# A Minibinder Against an Archaeal Mov34/MPN/PAD-1 Protein

A phenylalanine on a short helix of the target, an archaeal Mov34/MPN/PAD-1 family protein, sits ringed by the side chains of an 82-residue minibinder. All structures and binding outcomes here are computed predictions, not measurements.

Target sequence: MPVQKVVFQSDVVDSLLSYSRMAYPNEGILILRGKSKKGVAEVNSVMVPPAAVHGGTFSSFNWFMLPIDMSYLGVAHSHPSGNNTPSDQDLLHSTGRLMVIMGYPYATERDLGVYDHNGKRLPFEVKRG

Starting binder: MTFEDLGFSPRKAARLEKVLARGRALEPGFGGPPTEEEVRASVAFLERLRALSDEQFDRMIDNMGPLRAYQVKMAFDYLAAQ

Predicted structure:
Amino acid sequence: MPVQKVVFQSDVVDSLLSYSRMAYPNEGILILRGKSKKGVAEVNSVMVPPAAVHGGTFSSFNWFMLPIDMSYLGVAHSHPSGNNTPSDQDLLHSTGRLMVIMGYPYATERDLGVYDHNGKRLPFEVKRG
Amino acid sequence: MTFEDLGFSPRKAARLEKVLARGRALEPGFGGPPTEEEVRASVAFLERLRALSDEQFDRMIDNMGPLRAYQVKMAFDYLAAQ
């Protein structure tokens, strides 16, 4: 079943925003991990991508080398420009169920854009606790 | 050659034919010919799809992004040429 809604643990949101701020003016890039059930993706943690996939920007990463892991829900990356929508190149290099974009200034969850694998914007909420 | 020849059930093969068609349509966006490493990784991806449970397979196909669809195309074309 395709993902229709995303739920973030609040510490995940904190990690996405702080990692983006630390990477600025470069792109911060993280793998989203969690579980998906009945069209709801619950993102419970983030991780730095394996060294084998690293490149300069999100679209230049060697995502072909990313193995299948059922806990990998998708990839998050930051846009120093402030735009939290995916480019055509971002969508072309999508590997997973969802894509999350953190737009500068990386201050609150309002700076997050959340999308399915086709670039359709998804509703999301942040679970406190 | 077909996905059934590669060991997929008729149902899964039918789903993969749609993925293959998508991957062929996406190919111009990826630039020049794939590297040997990219082809090898894509064959491994297809082999992993074959090993998934029915539920895991369907979940992957329901949520398959463009890059993964292109990997199916690369793997299929490589294996068909062997």

That residue, target Phe64, meets binder Phe30 from a loop, Glu38 from helix 2, and Leu67, Tyr70, Gln71 and Met74 from helix 4. Nearby, helices 2 and 3 cover target Ile68 and Met70. Each variant alters the incumbent, the best binder so far, and is compared with it.

## 1. Met64 and Gln71

A variant changing methionine 64 to glutamine and glutamine 71 to tyrosine is set against the starting design, and its predicted binding is far inferior. Binder Met64, in a loop, only grazes target His117, whereas Gln71 lies against target Phe64 and hydrogen-bonds to its backbone. A bulky tyrosine may be unable to reproduce that bond, but the variant has no reliable modelled placement, and neither substitution can be blamed alone.

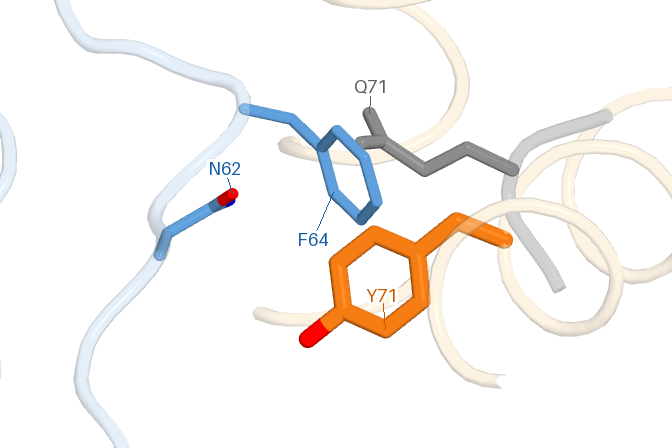
Glutamine 71 to tyrosine, with the old side chain gray, the new one orange, and target Asn62 and Phe64 blue. Throughout, dashed lines are the polar contacts of just the one model drawn; only those that persist from model to model count as bonds in the text.

## 2. Arg59

For arginine 59 to lysine, the prediction is better binding, and the variant becomes the incumbent. On helix 3, the arginine rests against target Arg97, placing positive charges together. Lysine keeps both the contact and the charge, but adds a hydrogen bond to the backbone of target Ser36, which may explain the gain.

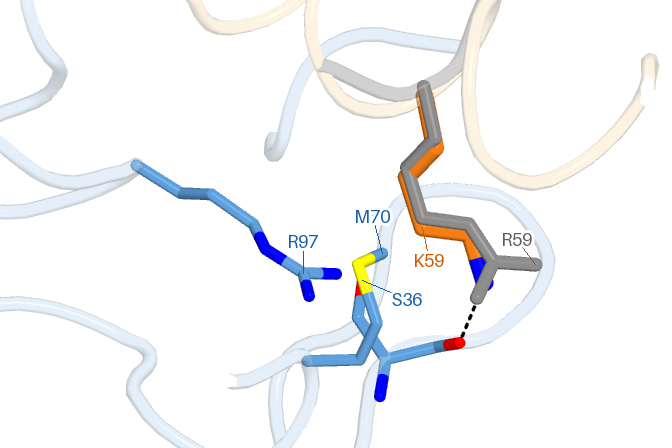
Arginine 59 to lysine, with target Ser36, Met70 and Arg97.

## 3. Leu67

Consider leucine 67 to phenylalanine: predicted affinity is sharply lowered. The leucine nestles among target Trp63, Phe64, His93 and Thr95, while its backbone hydrogen-bonds to those of target Leu92 and Ser94. No dependable bound arrangement emerges for the variant, suggesting that this niche poorly accommodates a rigid aromatic ring.

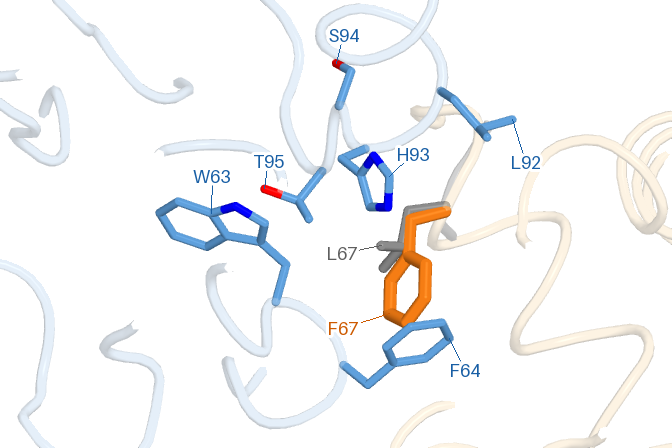
Leucine 67 to phenylalanine, overlaid on the earlier pose, with target Trp63, Phe64 and Leu92 through Thr95.

## 4. Gln56 and Pro66

Changing glutamine 56 to glutamate and proline 66 to asparagine is expected to tighten binding, and both substitutions are carried forward. Position 56, on helix 3, touches target Met70 either way. On helix 4, Asn66 keeps the proline's contact with target Leu92, touches target Leu91, and adds hydrogen bonds to that residue's backbone and to target Ser94. Binder Leu26 also reaches target Leu92, while Lys59 stops resting against target Arg97.

Unlike proline, asparagine can donate hydrogen bonds from both backbone and side chain. This plausibly helps, although the two substitutions are not tested separately.

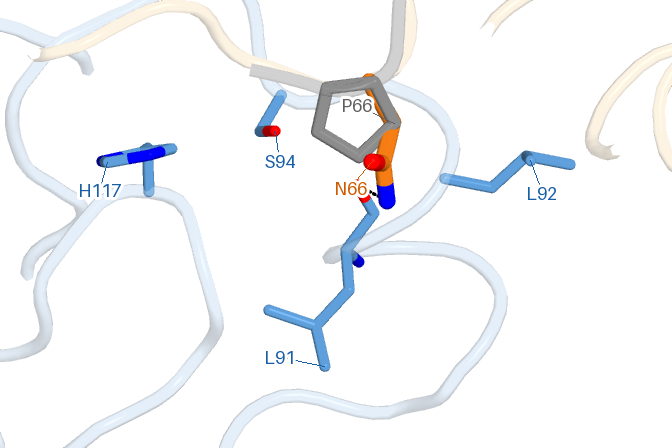
Proline 66 to asparagine, with target Leu91, Leu92, Ser94 and His117.

## 5. Glu38, Phe45 and Leu67

Following glutamate 38 to leucine, phenylalanine 45 to isoleucine and leucine 67 to phenylalanine, the modelled complex shows severely impaired binding. On helix 2, positions 38 and 45 still touch target Phe64 and Ile68, respectively. Binder Phe67 occupies the leucine's niche but lacks its backbone bonds to target Leu92 and Ser94, and binder Leu26, Phe30 and Asn66 lose packing. Given variant 3, Phe67 could suffice to explain the decline.

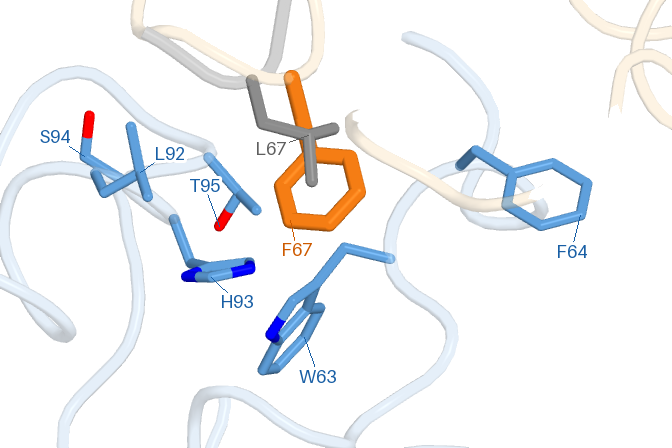
Leucine 67 to phenylalanine, with target Trp63, Phe64 and Leu92 through Thr95.

## 6. Lys59

Judged against the incumbent, lysine 59 to aspartate confers improved predicted binding and is retained. The bond to target Ser36 disappears, but a salt bridge with target Arg97 replaces the pairing of like charges. Turning repulsion into attraction is the likely benefit. The backbone of binder Met64 also gains a hydrogen bond to target His117.

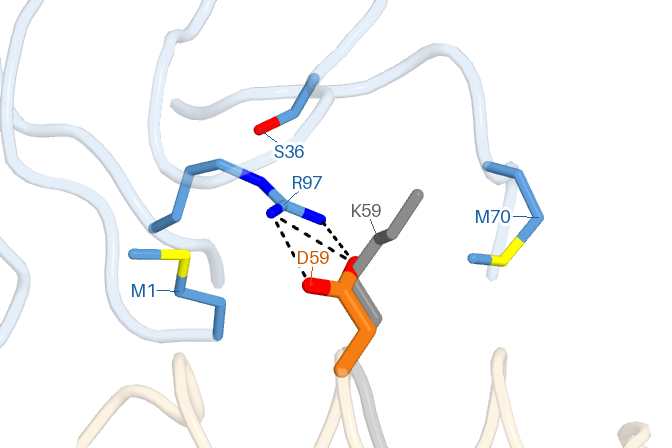
Lysine 59 to aspartate, with target Met1, Ser36, Met70 and Arg97.

## 7. Leu26 and Phe30

Set against the incumbent, leucine 26 to glutamate with phenylalanine 30 to methionine gives far inferior computed binding. Both original residues, on helix 1 and the following loop, cover target Leu92. Glu26 makes no lasting contact, and Met30 retains only target Phe64. Binder Leu67 also loses its backbone bond to target Leu92. Uncovering that nonpolar residue probably contributes, though each substitution's share is unknown.

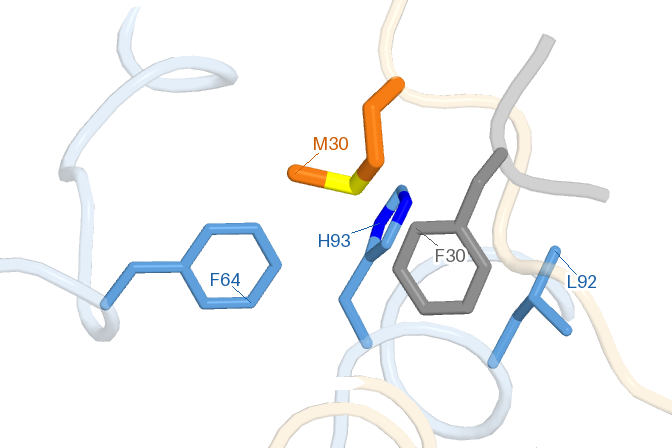
Phenylalanine 30 to methionine, with target Phe64, Leu92 and His93.

## 8. Leu49 and Glu56

For leucine 49 to phenylalanine with glutamate 56 to lysine, the prediction is worse binding. On helix 2, Phe49 fails to maintain the leucine's contact with target Ile68. Lys56 still touches target Met70, but binder Met60 no longer does. Poorer coverage of this hydrophobic patch may outweigh a new contact between binder Phe30 and target His93, and the charge reversal could also matter.

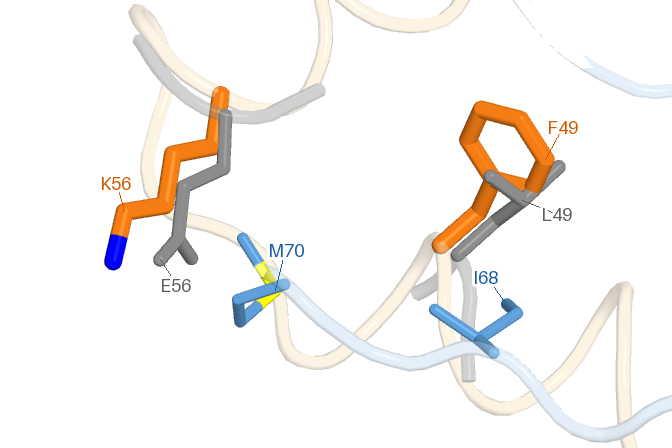
Glutamate 56 to lysine and leucine 49 to phenylalanine, with target Ile68 and Met70.

## 9. Leu52

Consider leucine 52 to phenylalanine: modelled affinity is lowered. From the loop between helices 2 and 3, the leucine scarcely reaches target Met70. The larger ring makes that contact, but binder Met60 parts from target Ile68. In these surroundings, the added bulk seems to disturb neighbouring packing.

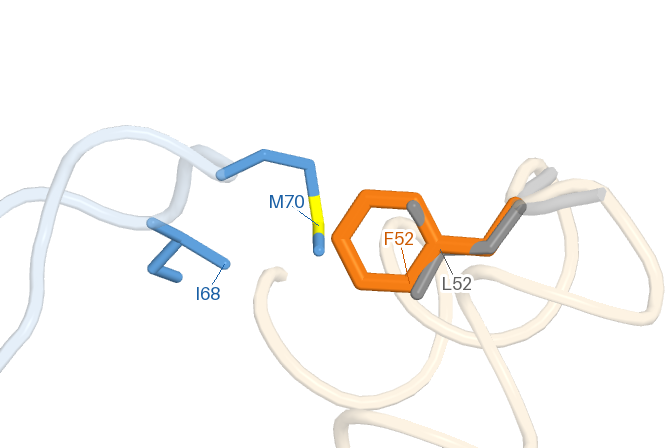
Leucine 52 to phenylalanine, with target Ile68 and Met70.

## 10. Phe45, Leu52 and Met64

Together, phenylalanine 45 to methionine, leucine 52 to phenylalanine and methionine 64 to leucine are expected to tighten binding, and all three enter the incumbent. Met45 keeps contact with target Ile68, Leu64 keeps the backbone bond to target His117, and Phe52 reaches target Met70, now without costing binder Met60 its packing. Hydrogen bonds appear between binder Glu38 and target Asn62, and between the backbones of binder Asn63 and target Arg97, although some packing on target Leu91 and Thr95 is lost.

Since Phe52 alone is unfavorable, the gain apparently requires one or both companions. A flexible Met45 may leave room for the ring.

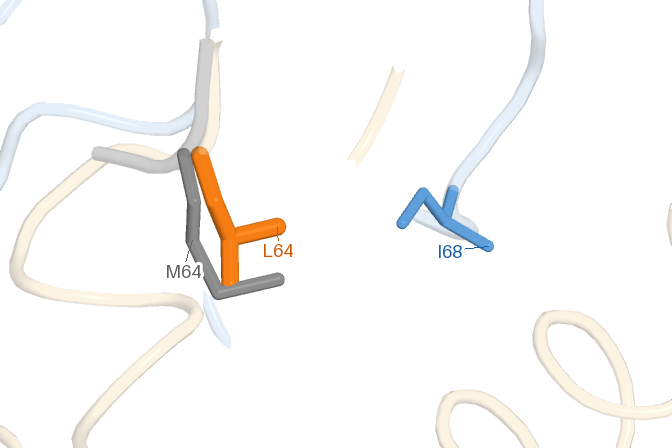
Methionine 64 to leucine, with target Ile68.

## 11. Asp59, Asn63 and Gln71

Following aspartate 59 to arginine, asparagine 63 to isoleucine and glutamine 71 to isoleucine, predicted binding is greatly impaired. In the incumbent, Asp59 pairs with target Arg97, Asn63 on helix 3 bonds to the backbone of target Met1 and Val3, and Gln71 bonds to that of target Phe64. Arginine restores a like charge, and isoleucine side chains cannot hydrogen-bond. Any of these could matter, but the variant cannot be placed with confidence.

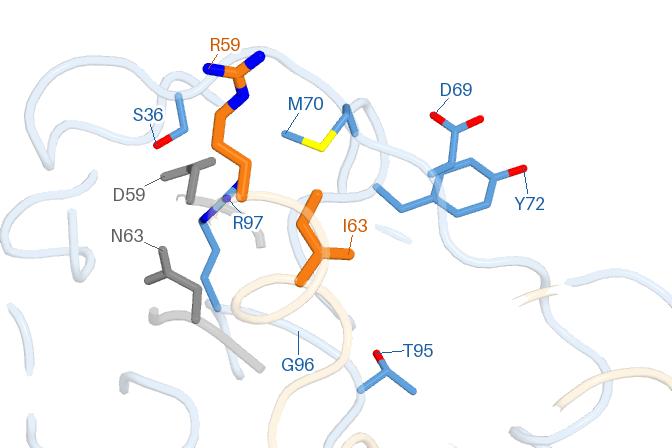
Asparagine 63 to isoleucine and aspartate 59 to arginine, overlaid on the earlier pose, with target residues including Ser36, Met70 and Arg97.

## 12. Asp59, Met60 and Arg68

Judged against the incumbent, aspartate 59 to glutamate, methionine 60 to alanine and arginine 68 to leucine confer greatly diminished predicted binding. Met60 on helix 3 spans target Ile68 and Met70, while Arg68 on helix 4 bonds to the backbone of target Leu66 and Pro67. Glutamate preserves the charge facing target Arg97, so lost bulk and lost hydrogen-bond donors are likelier causes, though there is no trustworthy structure to check.

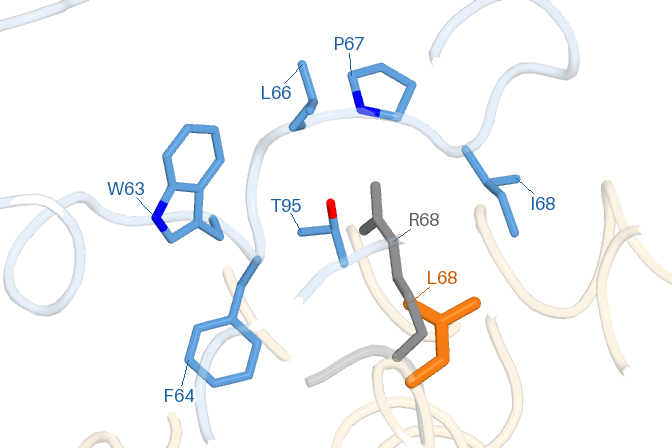
Arginine 68 to leucine, overlaid on the earlier pose, with target residues including Leu66, Pro67 and Thr95.

## 13. Arg68

The arginine 68 to lysine variant is set against the incumbent, and its computed binding is inferior. Lysine keeps the bond to target Leu66 but loses the bond to target Pro67 and the contact with target Thr95. Backbone bonds from binder Asn63 and Gly65 also lapse. With charge unchanged, arginine's reach and branched donor group appear to be what counts.

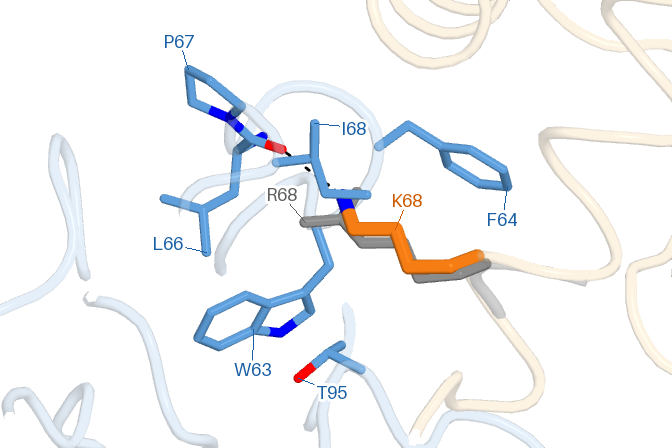
Arginine 68 to lysine, with target residues including Leu66, Pro67 and Thr95.

## 14. Glu56

For glutamate 56 to tyrosine, the prediction is worse binding. Both side chains lie against target Met70, so the local contact does not explain the result. Elsewhere, binder Glu38, Asn63 and Gly65 lose hydrogen bonds to target Asn62, Arg97 and Thr95, respectively, perhaps because the ring shifts how the binder sits.

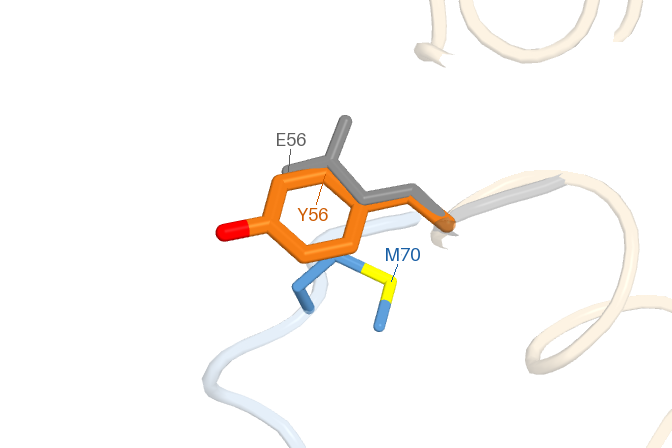
Glutamate 56 to tyrosine, with target Met70.

## 15. Arg48

Consider arginine 48 to alanine: predicted affinity is about the same, and the incumbent stays. On helix 2, the arginine lies against target Ile68 and bonds to its backbone, whereas alanine hardly reaches it. Binder Arg68 gains contact with that isoleucine, which may compensate.

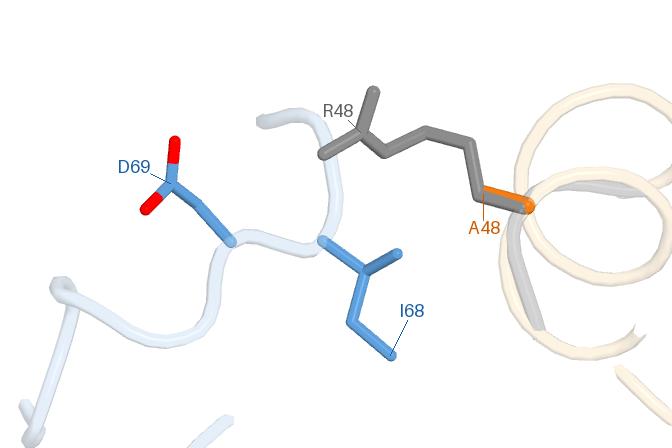
Arginine 48 to alanine, with target Ile68 and Asp69.

## 16. Leu26

Changing leucine 26 to phenylalanine is expected to loosen binding greatly. The ring keeps contact with target Leu92 and adds target His93. However, binder Phe30 leaves target Leu92, and binder Asn63 and Gly65 lose backbone bonds to target Arg97 and Thr95. The larger residue seems to gain its contact at the expense of the wider fit.

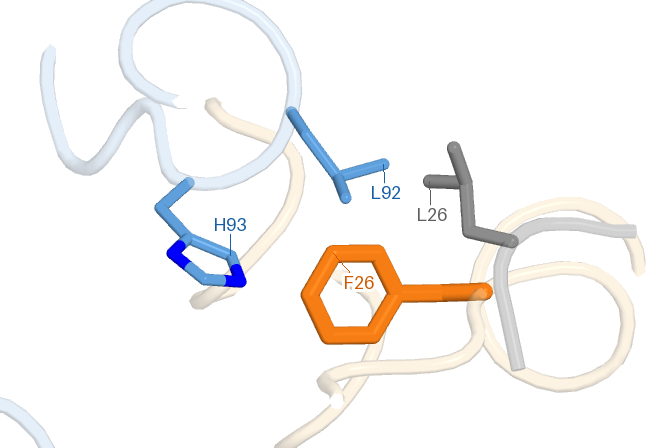
Leucine 26 to phenylalanine, with target Leu92 and His93.

## What the target asks of a binder

Variant 10 ranks best overall, with a confidently modelled interface and far better predicted binding than the start. It carries Met45, Phe52, Glu56, Asp59, Leu64 and Asn66.

Final binder: MTFEDLGFSPRKAARLEKVLARGRALEPGFGGPPTEEEVRASVAMLERLRAFSDEEFDDMIDNLGNLRAYQVKMAFDYLAAQ

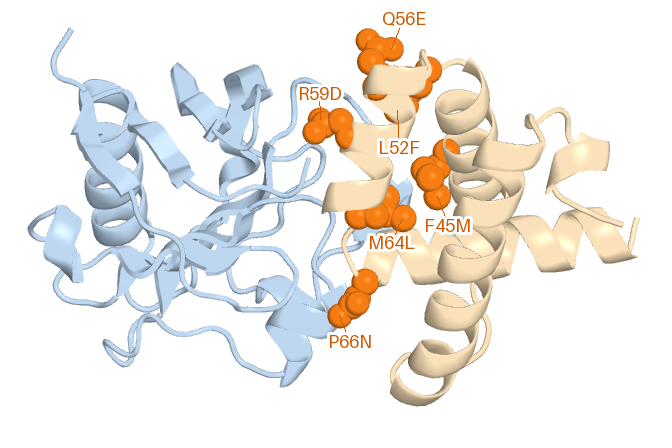
The final complex, with the target pale blue, the binder pale orange, and side chains that differ from the start as orange spheres.

The predictions favor closely fitted nonpolar side chains over two patches. Around target Phe64 and Leu92, these are binder Leu26, Phe30 and Leu67. Over target Ile68 and Met70, they are binder Met45, Leu49 and Met60, with Phe52 favored only in the combination that includes Met45 and Leu64.

Among polar residues, the predictions favor aspartate at binder position 59, opposite target Arg97, and arginine at 68 to reach the target backbone. The amides of binder Asn63, Asn66 and Gln71 also bond to that backbone, although their support comes only from combined substitutions. Binder Arg48 appears dispensable.

The predictions disfavor phenylalanine at binder positions 26 and 67, tyrosine at 56, and positive charge at 59. An extra contact seems a poor trade when it unsettles neighbouring packing or backbone hydrogen bonds.